A minibinder against a Bacteroides Fic family protein

A phenylalanine on one of the target's helices stood at the centre of this site, with side chains from two binder helices gathered around it. The target was a Fic family protein from Bacteroides, possibly a single domain of it, and the binder was a three-helix design of 73 residues. None of the designs was made or assayed, so all structures and binding effects here are predictions.

Target sequence: RFMFFCLQSNRRVFGFTMCTLSDAYEAVSVDDIIETSNHFIAFDYLLDTIDEPLSGKLIKELHRILKTGTADATKAWFNVGDWKRLPNEVGGTQTVMPQQVDTEITRLNDRYNSTFDVTFEDIIEYHYHFEKIHPFQDGNGSVGRLILFRECLRHNIVPFIIDERHKQFYYRGLREFATTRGYLLDTCLSAQDTYTTWVKYFYPE

Starting binder: MDDVEEEIEELISSGKVSPRERALLQFLLNARRIARKFGRIFPERFGGSSSSWSDEELDRFSLFIVIIIVEFF

The two are predicted to dock like this:
Amino acid sequence: RFMFFCLQSNRRVFGFTMCTLSDAYEAVSVDDIIETSNHFIAFDYLLDTIDEPLSGKLIKELHRILKTGTADATKAWFNVGDWKRLPNEVGGTQTVMPQQVDTEITRLNDRYNSTFDVTFEDIIEYHYHFEKIHPFQDGNGSVGRLILFRECLRHNIVPFIIDERHKQFYYRGLREFATTRGYLLDTCLSAQDTYTTWVKYFYPE
Amino acid sequence: MDDVEEEIEELISSGKVSPRERALLQFLLNARRIARKFGRIFPERFGGSSSSWSDEELDRFSLFIVIIIVEFF
């Protein structure tokens, strides 16, 4: 719809950018403004730290950036920038208990950081295990997908975003990864193709 | 900072824009900053060196960054 228009003046893309933002935030609340601003800051942070191996500190900092100033940050049981305090579930399935989160994240990071020549599949498998641990009280999806994007960039792999069209297949892929790895991998490959199309559309040679 | 960004900064500081408009203009400044950082860090992955980007190239890559941020929501 606004995917691409031939530039008729050097400022037409600027106008579409403003329209895109205006449409996305038509009934903008204070929380929506805060969350969007936090995502820009999180992207700055992931780019500024792009050469660093994954660590508990880095993961907690992404969460702190994303949740600072949000409604969740006002709740006494919600740790901003730290592991969850209360047990939680993903899709009715028990996740790692709060007292075990730090150990499990450290073990996951140690295994991943020891991998020579990290592949697309290694990054997706890390993402699966991260979401299975479910280390935060909320925001696990957002942090996990930022890490997914970041690790693709760091290892010179085309990154991707889980858009609305991929979302249900992505959740199925996570749910069934232990028995059928192909569902999540195929969904991520499809999202990667979409990302590549976006790059070609916005920056044609 | 280029001429477009100077104009945006003047609009933001003028007090003539609503709080919503100020937020959207700030998001645009953020998107342009991130686009330059992307281009500096990954010059070969996105169609060339960011050090020589024209205004049009920056505008297009900034729109790409906006779309990425919107889709994360």

That phenylalanine, F40, lay on a greasy surface that continued through the target's F43 and L47, with acidic D44 and D48 alongside and Y195, W198, F202 and Y203 farther over. Each variant was made from the best design so far, the template, and compared with it.

K37L, in the binder's second helix, was predicted to bind far worse. The lysine had formed salt bridges with the target's D44 and D48 while lying against L47. Leucine keeps the hydrocarbon but drops the charge, which probably mattered beside these acids, although the variant could not be placed reliably enough to read its contacts.

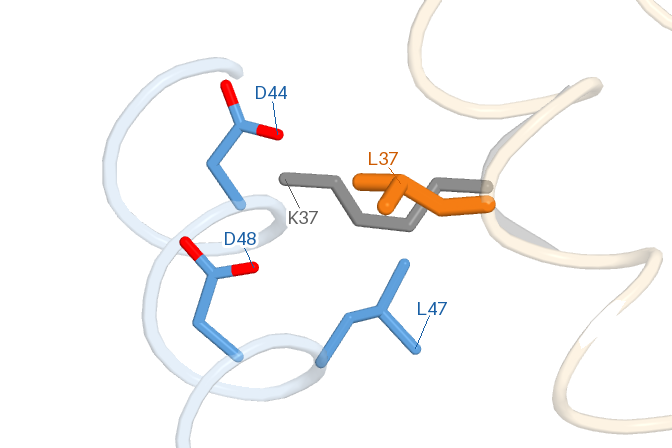
K37L laid onto the template's pose near the target's D44, L47 and D48, with the old side chain gray, the new one orange and target residues blue. In every panel, a dashed line is a polar contact in that particular model; the text follows the consensus of the predictions, so the two can differ.

D59Q, in the third helix, left predicted binding about the same. Glutamine kept the contact with the target's V13 and gave up a salt bridge to R11, so that charge pair seemed dispensable.

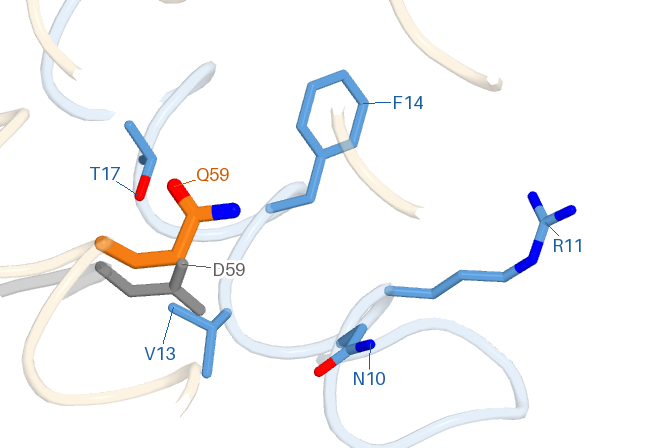
D59Q beside the target's R11, V13 and F14.

With I68K, also in the third helix, predicted binding was far worse. Isoleucine had rested on the target's F43 and I161, whereas lysine lay against W198 in a shifted pose. The likely trouble was bringing a charge into a hydrophobic patch.

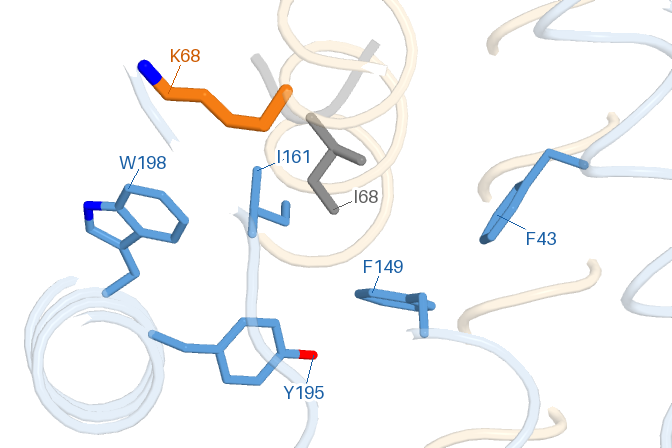
I68K among the target's F43, I161 and W198.

I69H, next door, was predicted to bind far worse too. Histidine touched the same target residues as isoleucine, H39, F40 and F43, but the binder's F27 lost its hold on I33 and S37. A flat, polar ring presumably fitted this aromatic surface less well than a branched aliphatic chain.

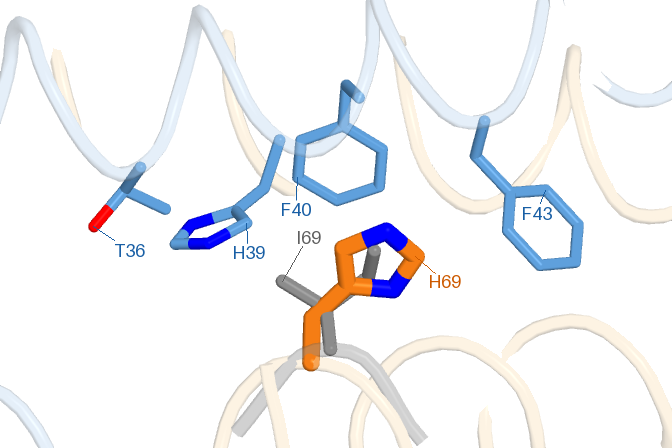
I69H facing the target's H39, F40 and F43.

F61R, in the third helix, was predicted to bind better and became the template. The phenylalanine had made no consistent contact. Arginine reached the target's Y203, as the binder's F64 now did too. Its long chain and flat charged tip can lie along a ring while staying partly in water, which may explain the gain.

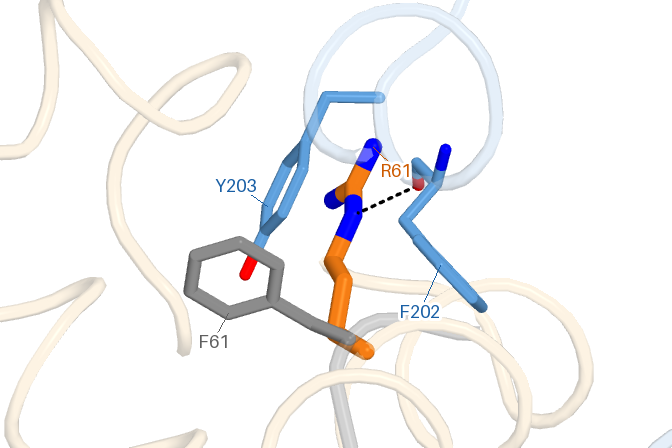
F61R near the target's F202 and Y203.

F46Y, in the loop between the second and third helices, gave better predicted binding and was carried forward. The ring still met the target's Y203, and the added hydroxyl made a hydrogen bond to Y195. That bond plausibly accounted for the improvement, even as the binder's R45 lost its hydrogen bonds to L153 and N156.

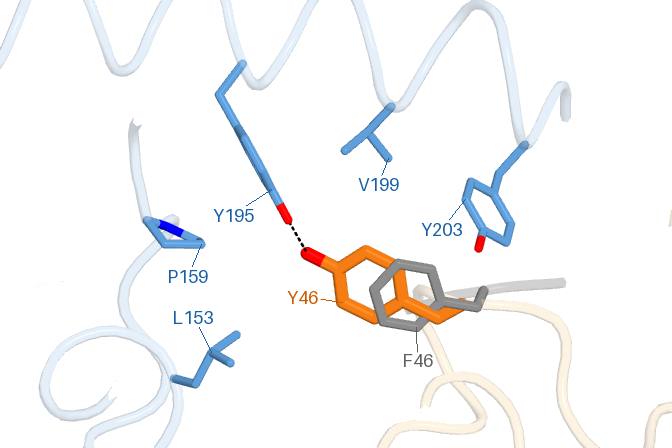
F46Y with the target's Y195 and Y203.

E21Q, early in the second helix, made no real difference to predicted binding. Glutamate had touched the target's F2, and glutamine only grazed R1, suggesting that little depended on this contact.

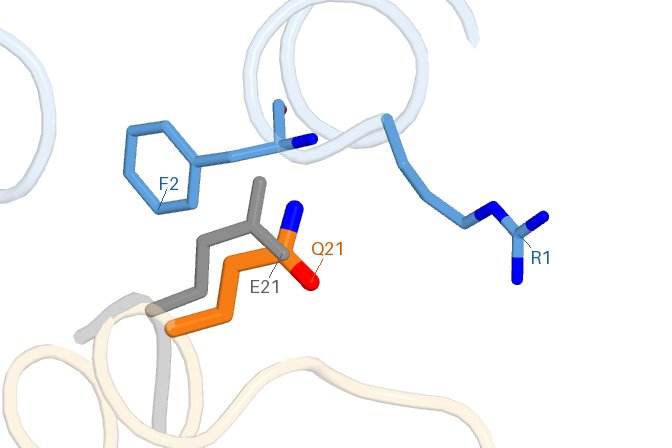
E21Q near the target's R1 and F2.

The variant with A31Q, in the middle of that helix, was predicted to bind worse. Glutamine stayed on the target's F40 and added a hydrogen bond to N10, but the pose moved and the binder's V4 and I8 came off F14. Alanine's small size had probably allowed a closer fit.

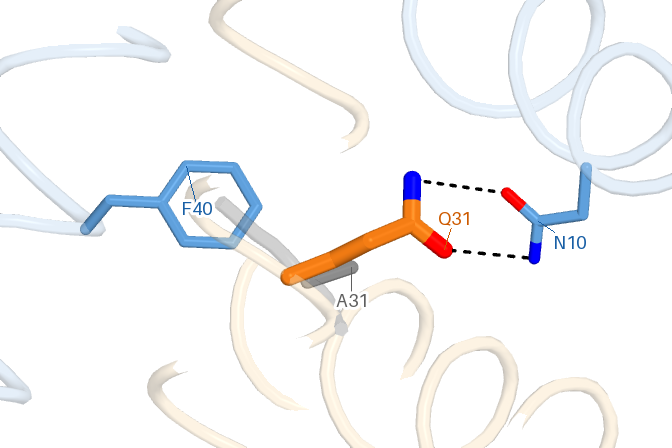
A31Q with the target's N10 and F40.

E7Q in the first helix and N30D in the second were together predicted to bind about as well as the template. The new side chains touched the same target residues as the old, F5 and F40 respectively. These swaps alter charge while preserving shape, and the pair was tolerated.

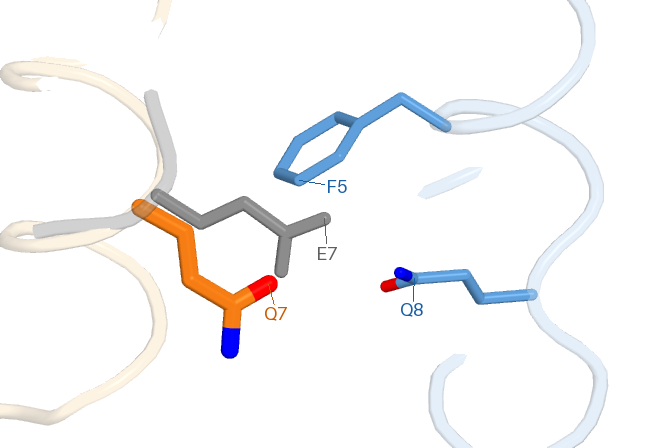
E7Q beside the target's F5 and Q8.

Predicted binding was worse with I34M, in the second helix. Methionine extended isoleucine's contact with the target's F40 to F43 and D44, while the binder's F27 slipped off I33 and S37. The longer, more flexible chain may have disturbed the neighbouring fit.

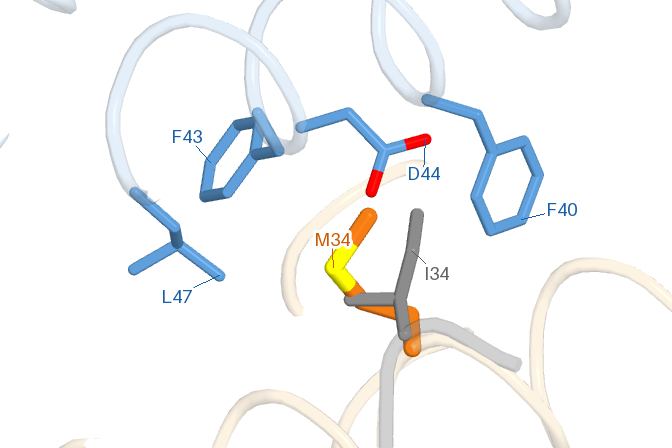
I34M against the target's F40, F43 and D44.

V66R and F72L, both in the third helix, were together predicted to bind better, and both entered the template. Valine had packed against the target's T17 and L21, but arginine found no lasting partner. At position 72, leucine kept the target's L146 and F149, left R145 and I161, and picked up F43. The pose shifted as well. The smaller side chain may have let the helix settle differently, but neither change was tried alone, so the credit cannot be divided.

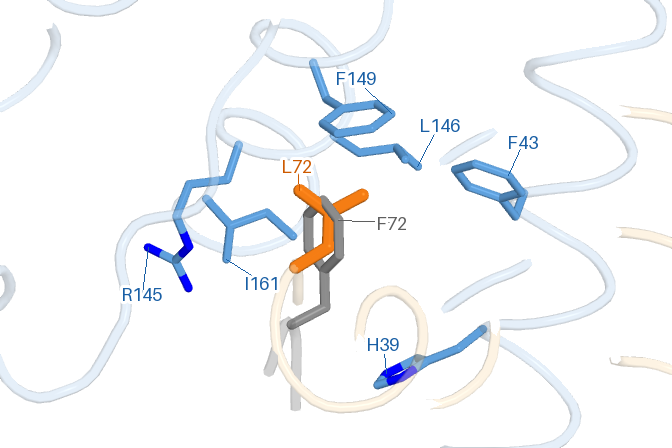
F72L among the target's F43, R145, L146, F149 and I161.

L28D in the second helix, combined with L63E in the third, left the binding prediction essentially level. The binder's L28 no longer had a regular partner in this template, and aspartate merely brushed the target's F5. Glutamate at 63 lay on the target's F202 as leucine had, perhaps through its methylene groups.

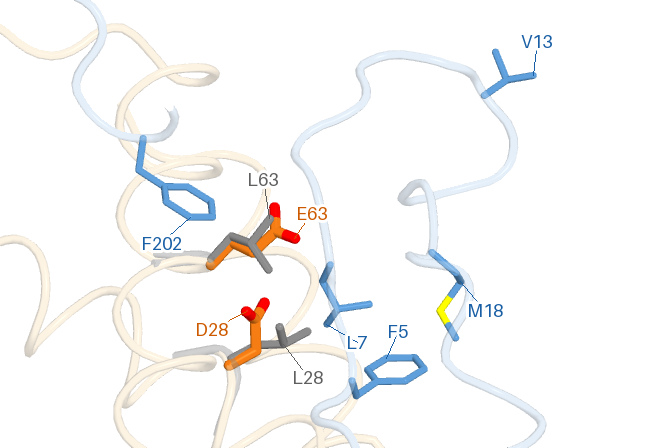
L28D and L63E with the target's F5, M18 and F202.

F27W, in the second helix, was predicted to bind much like the template. Tryptophan covered the same target residues, I33, T36, S37 and F40, and added a hydrogen bond to S37. There was apparently room for the larger ring, but no net benefit.

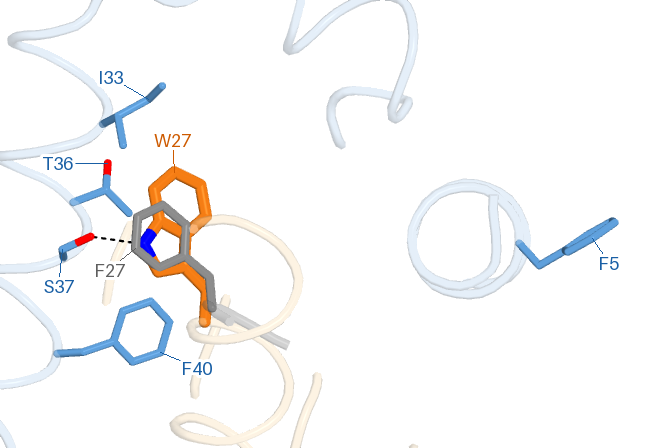
F27W over the target's I33, T36, S37 and F40.

L28F had no appreciable effect on predicted binding. Phenylalanine reached the target's C6, where leucine had been largely free. Since aspartate had also been tolerated here, the position looked peripheral in this pose.

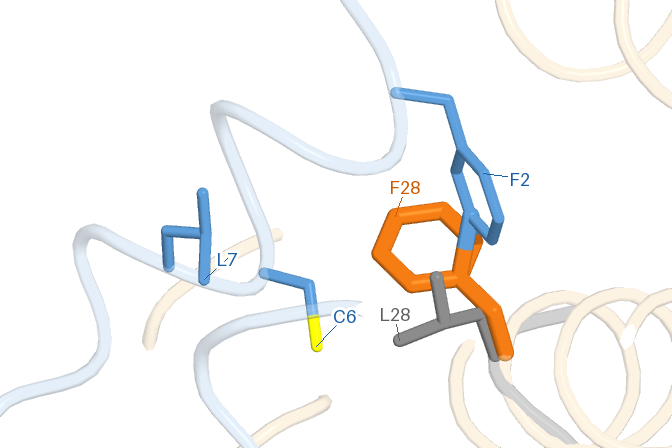
L28F near the target's F2, C6 and L7.

Pairing F27W with V70K, near the end of the third helix, produced about the same predicted binding. Tryptophan again made its hydrogen bond to the target's S37. Lysine gave up valine's contacts with the target's R1 and F4, which evidently contributed little.

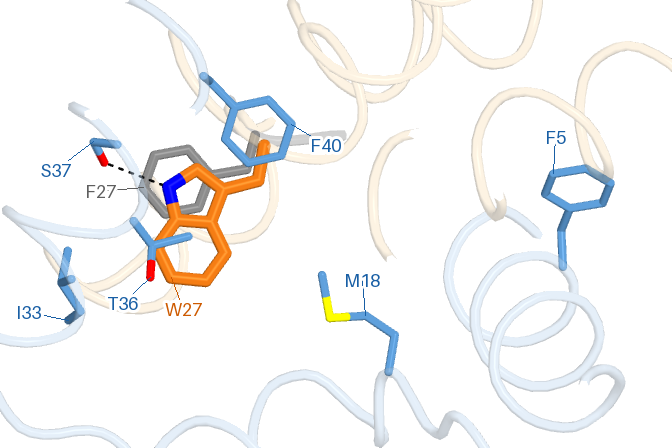
F27W with the target's I33, T36, S37 and F40.

L63E on its own was predicted to bind neither better nor worse. Glutamate kept the target's F202 and also touched F14 in a shifted pose. As in the earlier pair, this position did not seem to require a hydrophobic side chain.

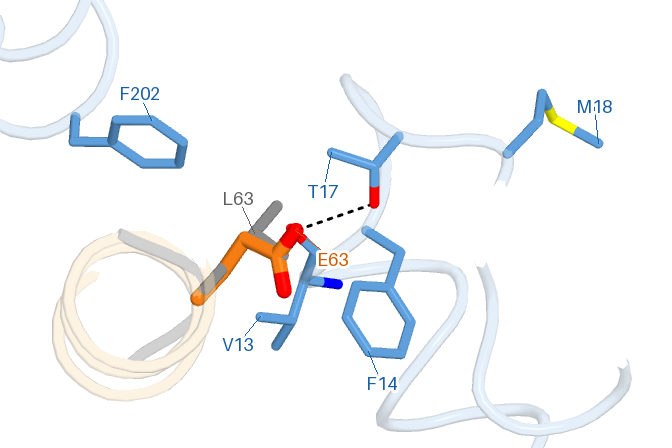
L63E between the target's F14 and F202.

For R45K, in the loop after the second helix, predicted binding was effectively unchanged. Both side chains only skimmed the target's V158, V199 and Y203, so exchanging one positive charge for another had little to disturb.

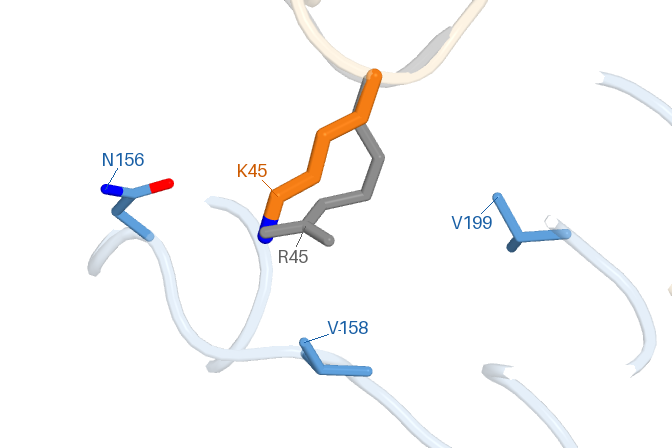
R45K near the target's N156, V158 and V199.

The best design overall carried F46Y, F61R, V66R and F72L. It was predicted to bind far better than the starting binder, with a confidently modelled interface.

Final binder: MDDVEEEIEELISSGKVSPRERALLQFLLNARRIARKFGRIFPERYGGSSSSWSDEELDRRSLFIRIIIVELF

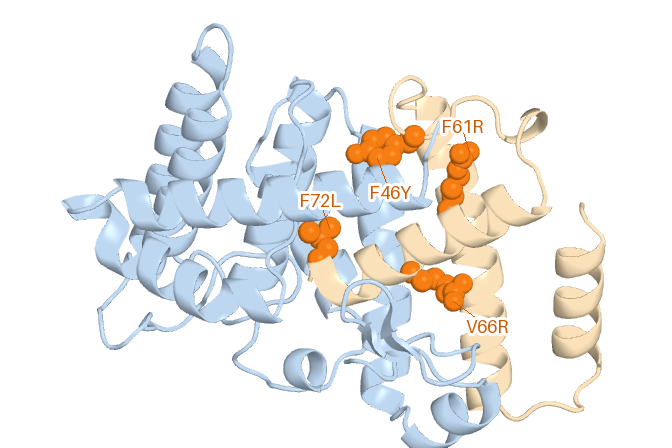
The final complex, with the target pale blue, the binder pale orange and the side chains that differ from the start as orange spheres.

The predictions favored a closely fitted hydrophobic core over the target's F40 and F43. In the binder, that meant isoleucine at 34, 68 and 69, a small residue at 31, and either phenylalanine or tryptophan at 27. Beside the core, they favored lysine at 37, facing the target's D44 and D48. At the target's aromatic end, the binder's F64 and I67 supplied packing, though neither was varied, and the preferred additions were tyrosine at 46, bonded to Y195, and arginine at 61, lying on Y203 and reaching the backbone of F202. Leucine at 72, against the target's F43, L146 and F149, was favored in combination with arginine at 66.

Binder positions 21, 28, 45, 59, 63 and 70 tolerated the changes tried. The predictions argued against removing the charge at 37, putting charged or polar groups at 68 and 69, and lengthening the side chains at 31 and 34, even when the longer ones gained contacts.